# Side-chain substitutions in a minibinder against a DinB-like protein

The starting design was a helical minibinder of 69 residues, set against a DinB-like domain-containing protein from Acidobacteriota.

Target sequence: MEYRSIAEIISEGETVRAATREFTSGITVAESERLADGEKWTLRELFEHVSLVDSSLLKLIQMLAAKSGPSETASNSVAGEFIERMNGVYTKKLEAPDRVRPTGNVAMSESLQSIEESFAALKAMAETLEGTDLMGLKYPHPYFGEMTAPEWMVLRNAHETRHVEQAKGILAKVRAQ

Starting binder sequence: MKDFENMTEDEIKEYLGKELGLTKEQLEDAIELFNASVYSFGADDEKIIKKALVKNFKAVKKLLEESKQ

The binder's second helix lay across the target's helical face, from K59 and M63 towards H49 and Y90. Its third helix ran along the target loop spanning L137 to P142, and its first supplied a salt bridge to target R99. All structures, and all judgements of whether binding rose, fell or held, came from computation rather than measurement. Below, substituted positions belong to the binder and their contact partners to the target.

## The binder's C-terminal end and central helix

The first variant, L63G, removed a third-helix leucine that rested against target L64 and L137. The modelled interaction got weaker. Glycine made no lasting contact, and the salt bridge from binder D29 to target K59 also disappeared. The loss of hydrophobic cover, together with glycine's poor helix propensity, probably accounted for this.

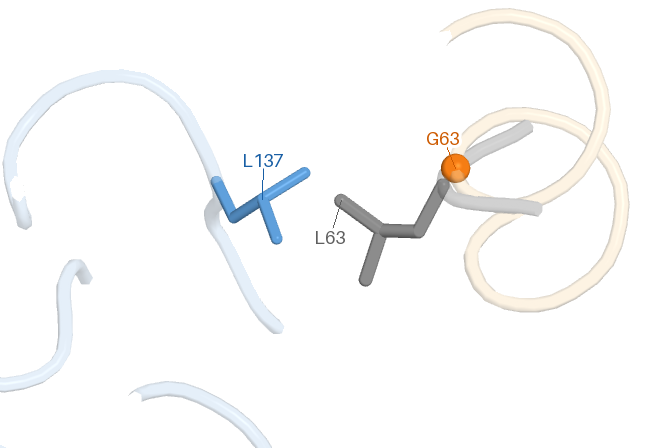
L63G near target L137, with the old binder laid onto the new pose; in close-ups the old side chain is gray, the new one orange and target residues blue. The close-ups each come from a single predicted structure, whose polar contacts are dashed; only those that persist from model to model count as bonds in the text.

S40V+G42I+N56G altered two second-helix residues that only grazed the target, along with N56, which leaned on Y139. Predicted binding was essentially unchanged, and the starting design was kept. V40 met L57 and L155, and I42 reached L94, E95 and R162, but G56 largely let go of Y139. Gains and losses may have cancelled.

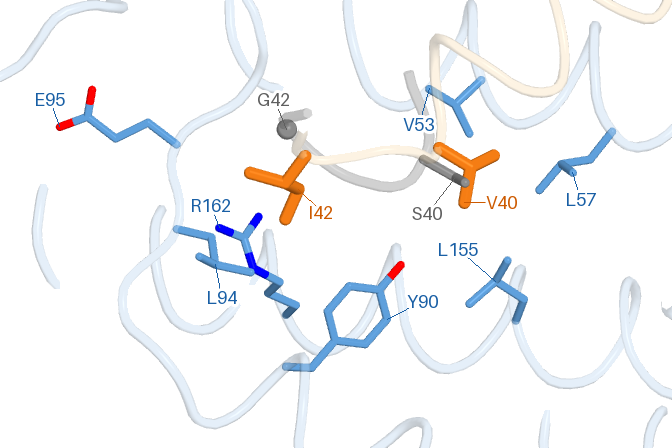
S40V and G42I among target V53, L57, Y90, L94, E95, L155 and R162.

In the binder's tail, E66D shortened a glutamate that just brushed L137. This left modelled binding about where it was, and the substitution was not retained. Aspartate found no stable partner, suggesting that the original acid had contributed little.

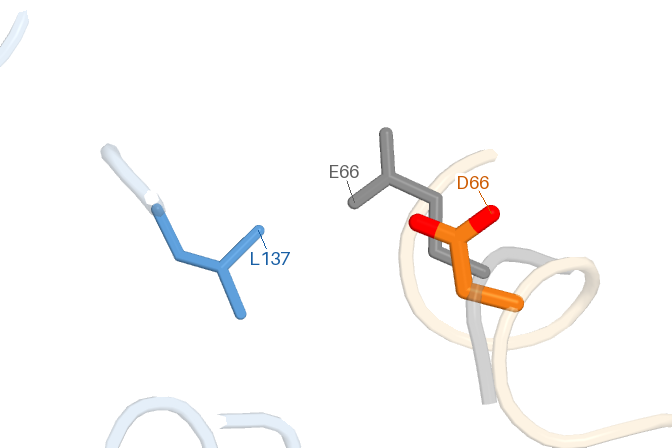
E66D beside target L137.

## The hydrophobic patch around target M63 and its borders

L33, on the second helix, sat against K59, L60, M63 and Y139. Replacing it in L33F was predicted to boost binding, giving a new best design so far. Phenylalanine touched the same four residues, while binder E32 gained a hydrogen bond to target S56. The broader ring probably filled this largely nonpolar site more completely.

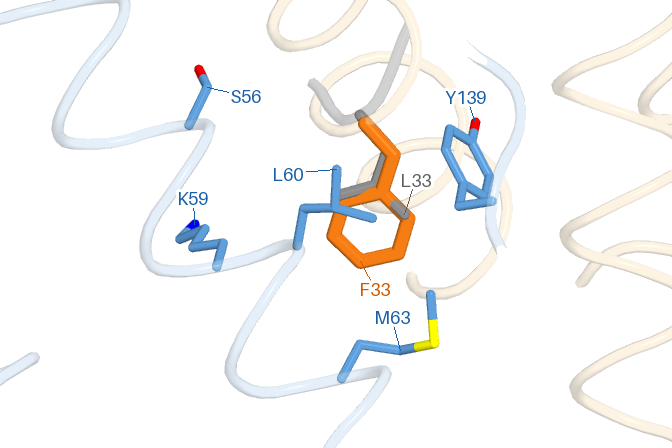
L33F with target S56, K59, L60, M63 and Y139.

F33M+V38L+L63F changed that phenylalanine, a valine at the fringe of P142, and the leucine now lying on M63 and L137. The modelled interaction became much weaker. Although L38 reached R99 and F63 spread over L64 and L137 to Y139, M33 lost K59 and L60. Poorer filling at position 33 was a plausible cause, though it was not isolated.

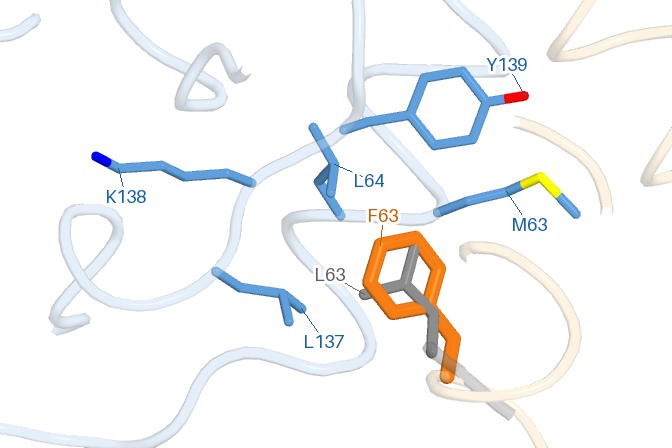
L63F with target M63, L64, L137, K138 and Y139.

E66I returned to the tail glutamate at the edge of L137. Predicted binding rose, and the substitution was carried forward. Isoleucine settled against L137, and its backbone formed a hydrogen bond with K67. A nonpolar side chain apparently suited the neighbouring leucine better than either acid had.

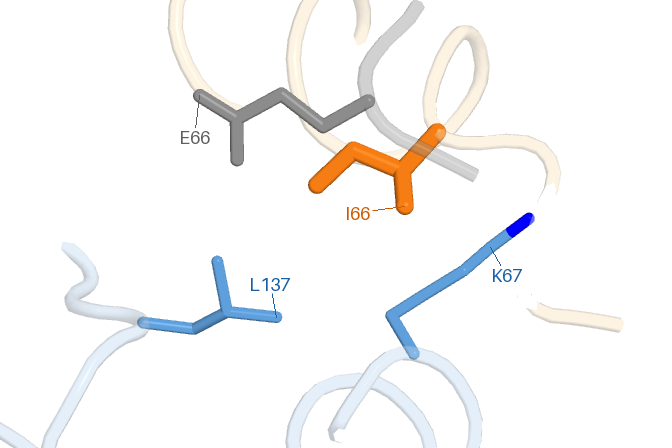
E66I with target K67 and L137.

## The target's proline-rich loop and adjoining surface

A30R+A52I+A59V+Q69R enlarged three alanines: A30 near Y139, A52 on P142, and A59 on Y139 and P140. It also replaced the terminal glutamine, which had no regular partner. Predicted binding fell sharply, and the variant could not be placed reliably on the target. Crowding against the loop was possible, but no contacts were available to confirm it.

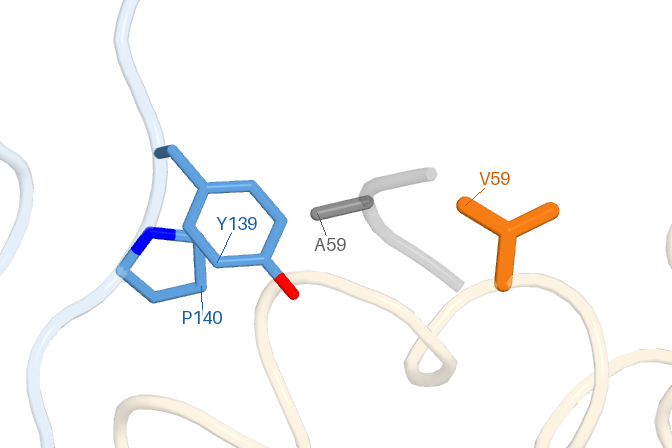
A59V near target Y139 and P140, with the variant laid onto the earlier design's pose.

S37, on the second helix, was hydrogen-bonded to the backbone of P140 and, through its own backbone, to H141. S37E was predicted to diminish binding greatly. Glutamate lay against H141 and P142 with neither bond intact, so the space was probably too confined for a long, charged side chain.

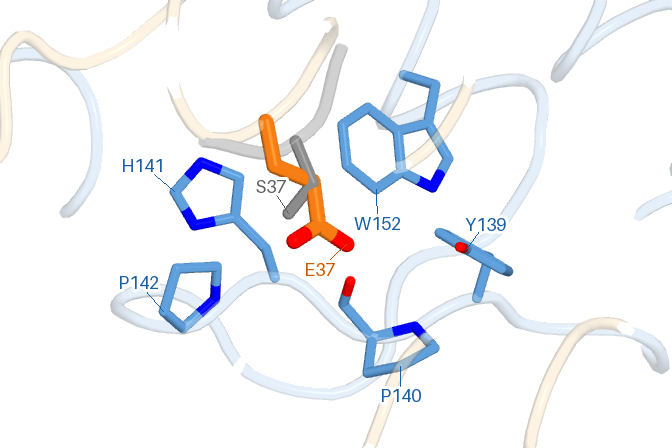
S37E with target Y139, P140, H141, P142 and W152.

F34E+S40E+K68Q replaced a phenylalanine skimming R99 and Y139, a serine whose backbone bonded to Y90, and a tail lysine loosely near A66 and S68. The modelled interaction weakened. E34 paired with R99, E40 bonded to H159, H163 and R162, and Q68 touched K67. However, binder S37, F41 and A43 lost contacts with the P140–Y143 loop, which may have outweighed the new polar pairs.

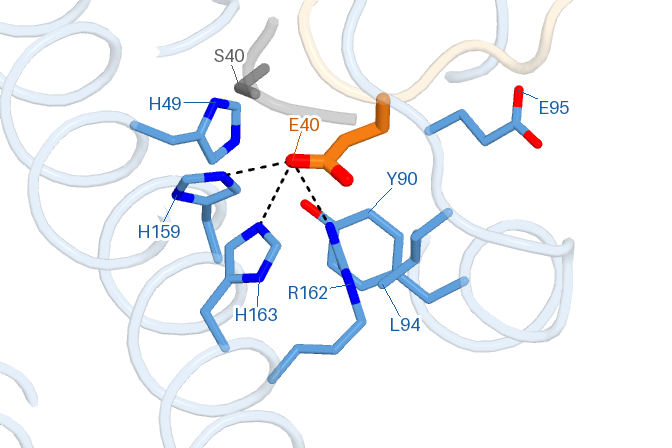
S40E among target H49, Y90, L94, E95, H159, R162 and H163, with the old binder laid onto the new pose.

S37A removed the hydroxyl that bonded to P140. Modelled binding held level, and serine stayed for the time being. Alanine preserved the backbone bond to H141 and touched W152. Taken with S37E, this suggested that small size mattered more here than the hydroxyl.

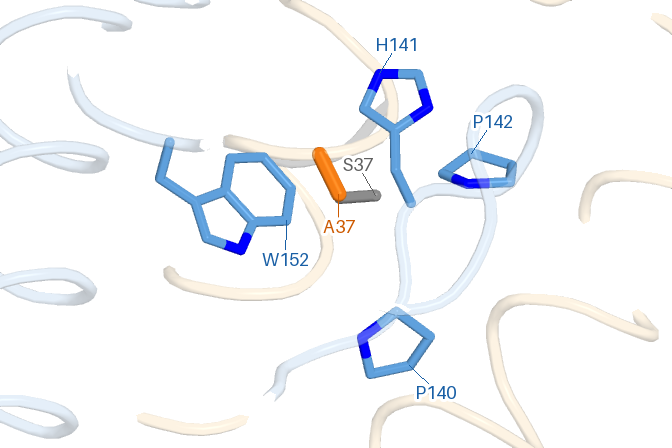
S37A with target P140, H141, P142 and W152.

F41 ended the second helix in a cluster formed by V89, Y90, L94, H141, Y143 and F144. F41I made no appreciable difference to predicted binding and was not adopted. Isoleucine kept every partner except F144, implying that an aromatic ring was dispensable.

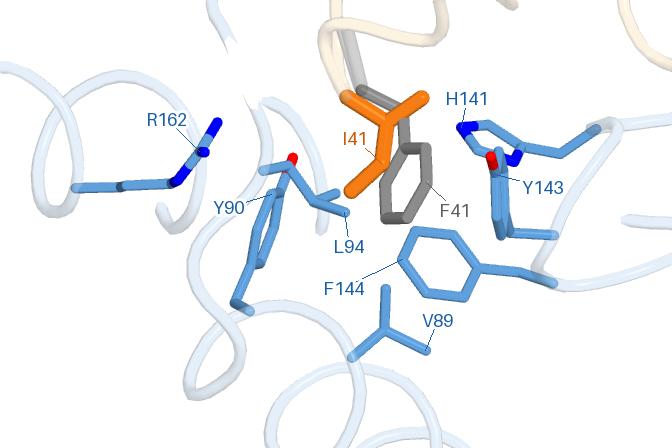
F41I among target V89, Y90, L94, H141, Y143, F144 and R162.

## The target's E95–V100 loop and the surrounding interface

Y39A+D44K+K68R changed a tyrosine resting on V100, a loop aspartate against P97, and the loosely engaged tail lysine. The modelled interaction got stronger, and all three were carried forward. A39 fitted against R99 and V100, K44 formed a salt bridge with E95, and R68 bonded to the backbones of A66 and S68. Reduced bulk, better charge matching and anchoring of the tail could each have contributed.

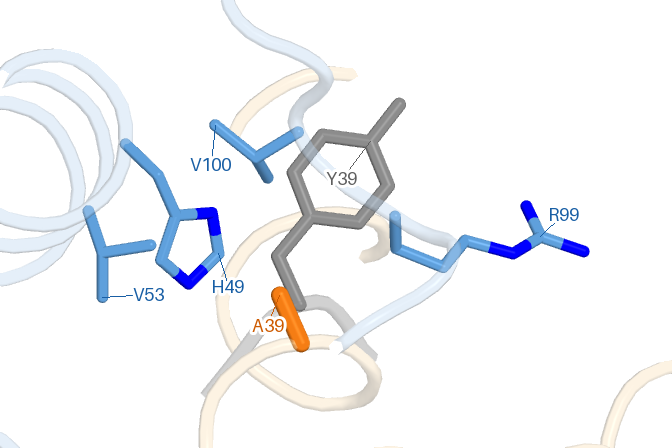
Y39A with target H49, V53, R99 and V100.

A52K lengthened the third-helix alanine that faced P142. It was predicted to diminish binding. Lysine still touched P142, and binder K55 even gained a salt bridge to target E146, while binder F41 lost V89. The contacts did not clearly explain the decline, although the larger residue may have shifted the binder.

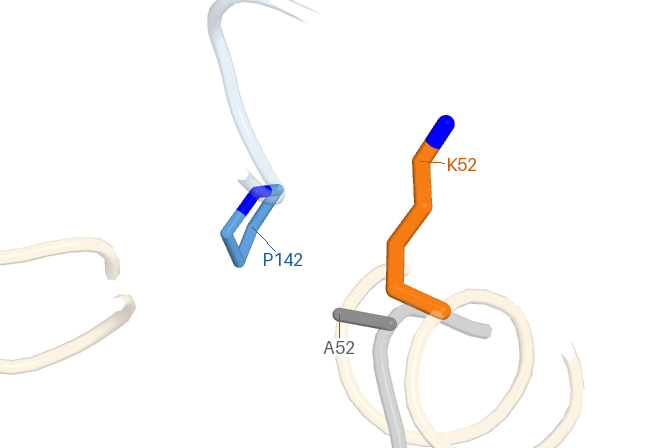
A52K beside target P142.

F33A+A39M+F41Y+N56I altered the ring on the M63 patch, the alanine by R99 and V100, the ring in the Y90 cluster, and the asparagine bonded to Y139. A large drop in predicted binding followed. M39 reached L52 and V53, and Y41 bonded to the backbone of V89, but A33 retained only Y139 and I56 lost the hydrogen bond. Emptying the site at position 33 was a likely contributor, though blame could not be apportioned.

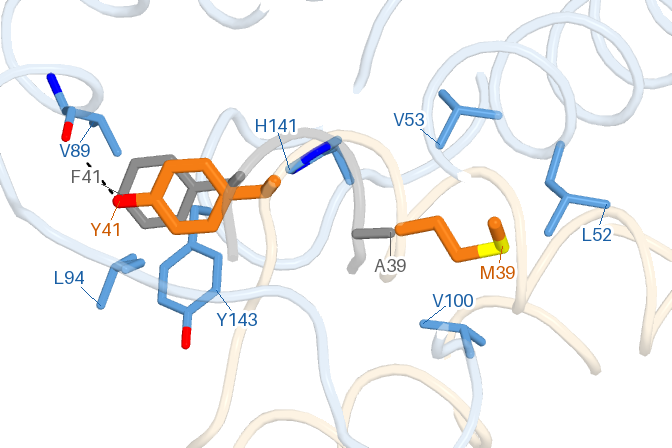
F41Y and A39M with target L52, V53, V89, L94, V100, H141 and Y143.

F41V put a much smaller residue in place of the ring touching V89, Y90, H141, Y143 and F144. The modelled interaction was about as strong as before, so the best design so far stood. Valine reached all five partners, again suggesting that a modest hydrophobic group sufficed.

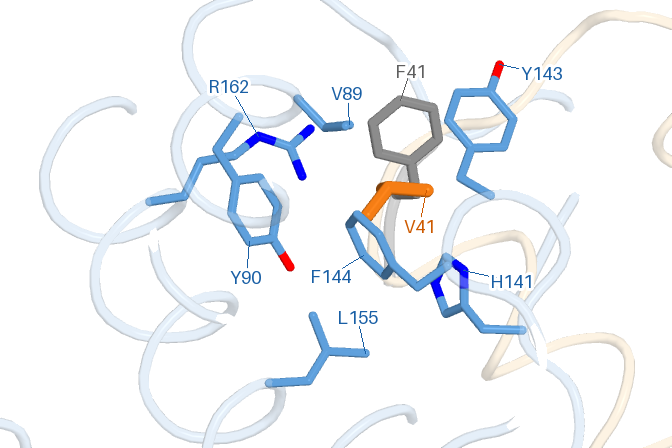
F41V among target V89, Y90, H141, Y143, F144, L155 and R162.

On the first helix, E9P replaced the glutamate paired with R99. Predicted binding declined. Proline made no persistent contact, and binder A39 also lost touch with R99. Either the missing salt bridge or distortion of the helix could have been responsible.

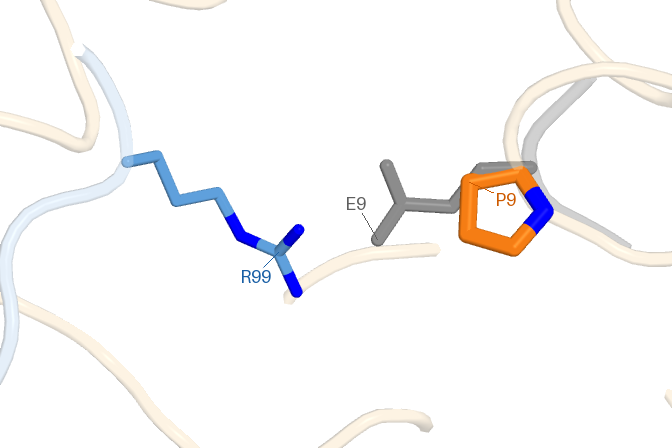
E9P near target R99.

A39Q+F41L+L63I+R68T changed the alanine by R99 and V100, the ring in the Y90 cluster, the leucine on M63, L64 and L137, and the arginine holding the backbones of A66 and S68. The modelled interaction got weaker. Q39 traded R99 for H49 and P97, L41 lost F144, I63 lost L64, and T68 disengaged. Several small losses may have added up.

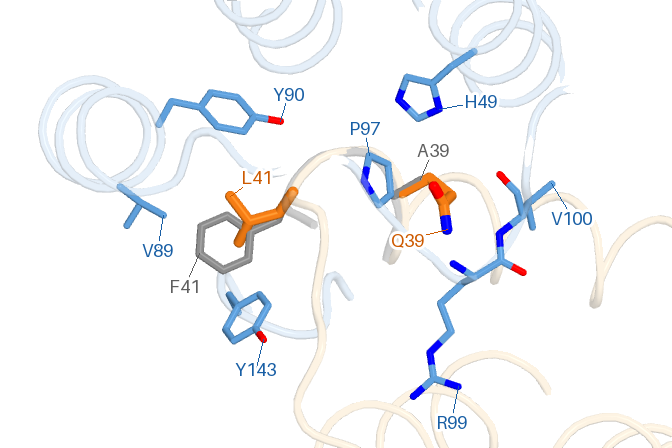
F41L and A39Q with target H49, V89, Y90, P97, R99, V100 and Y143.

S37A+S40T+F41V+V60M combined changes to the serine by H141 and W152, the serine touching Y90, H141 and L155, the ring in the Y90 cluster, and a third-helix valine on Y139. It was predicted to boost binding and became the best design so far. A37 added P142, T40 kept its hydrogen bonds and added H159, V41 gave up Y90, and M60 reached M63. Since S37A and F41V had each been neutral alone, the gain probably came from T40, M60 or the combination.

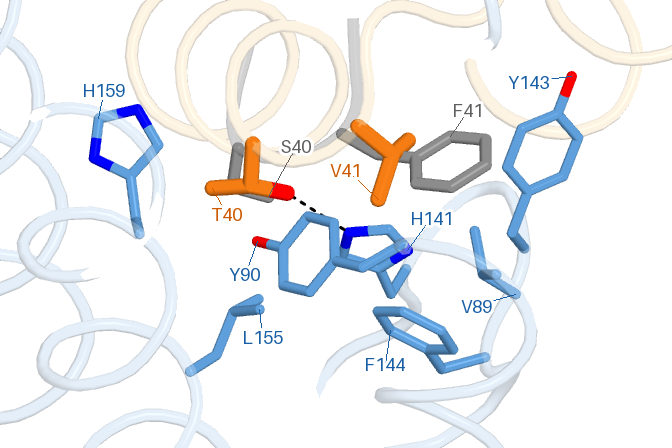
F41V and S40T with target V89, Y90, H141, Y143, F144, L155 and H159.

## The resulting interface

That variant was the best overall, carrying L33F, S37A, Y39A, S40T, F41V, D44K, V60M, E66I and K68R. Its interface was modelled with confidence, and its predicted binding was far stronger than that of the starting design.

Final binder sequence: MKDFENMTEDEIKEYLGKELGLTKEQLEDAIEFFNAAVATVGAKDEKIIKKALVKNFKAMKKLLEISRQ

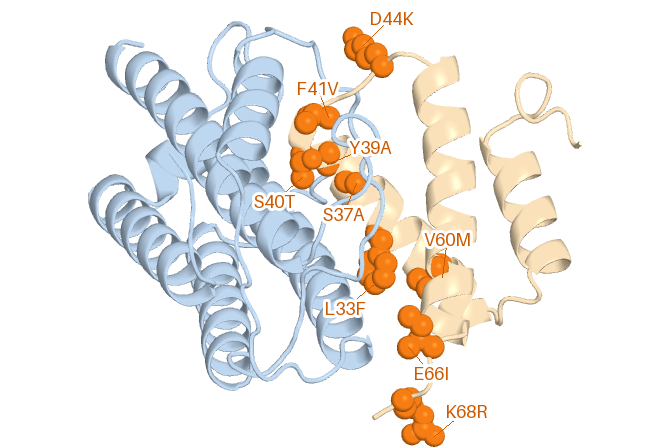
The whole final complex, with the target pale blue, the binder pale orange and side chains that differ from the start as orange spheres.

The predictions favored hydrophobic cover of target L60, M63, L64, L137 and Y139. Phenylalanine at binder position 33, leucine at 63 and isoleucine at 66 had the clearest support, with methionine at 60 less certain. Against target P140–P142, they favored small residues at binder positions 37 and 52, and the best design kept A59 and the hydrogen bonds from N56 to target Y139. Binder position 41 accepted phenylalanine, isoleucine or valine. Alanine at 39 and threonine at 40 also fitted, although both arrived in combinations.

At the margins, the favored design paired binder E9 with target R99, binder D29 and E32 with target K59, and binder K44 with target E95. The predictions argued against long charged side chains at 37 or 52, glycine at 63, proline at 9 and, more tentatively, shrinking the residue at 33. New salt bridges did not rescue variants that also lost packing against the target.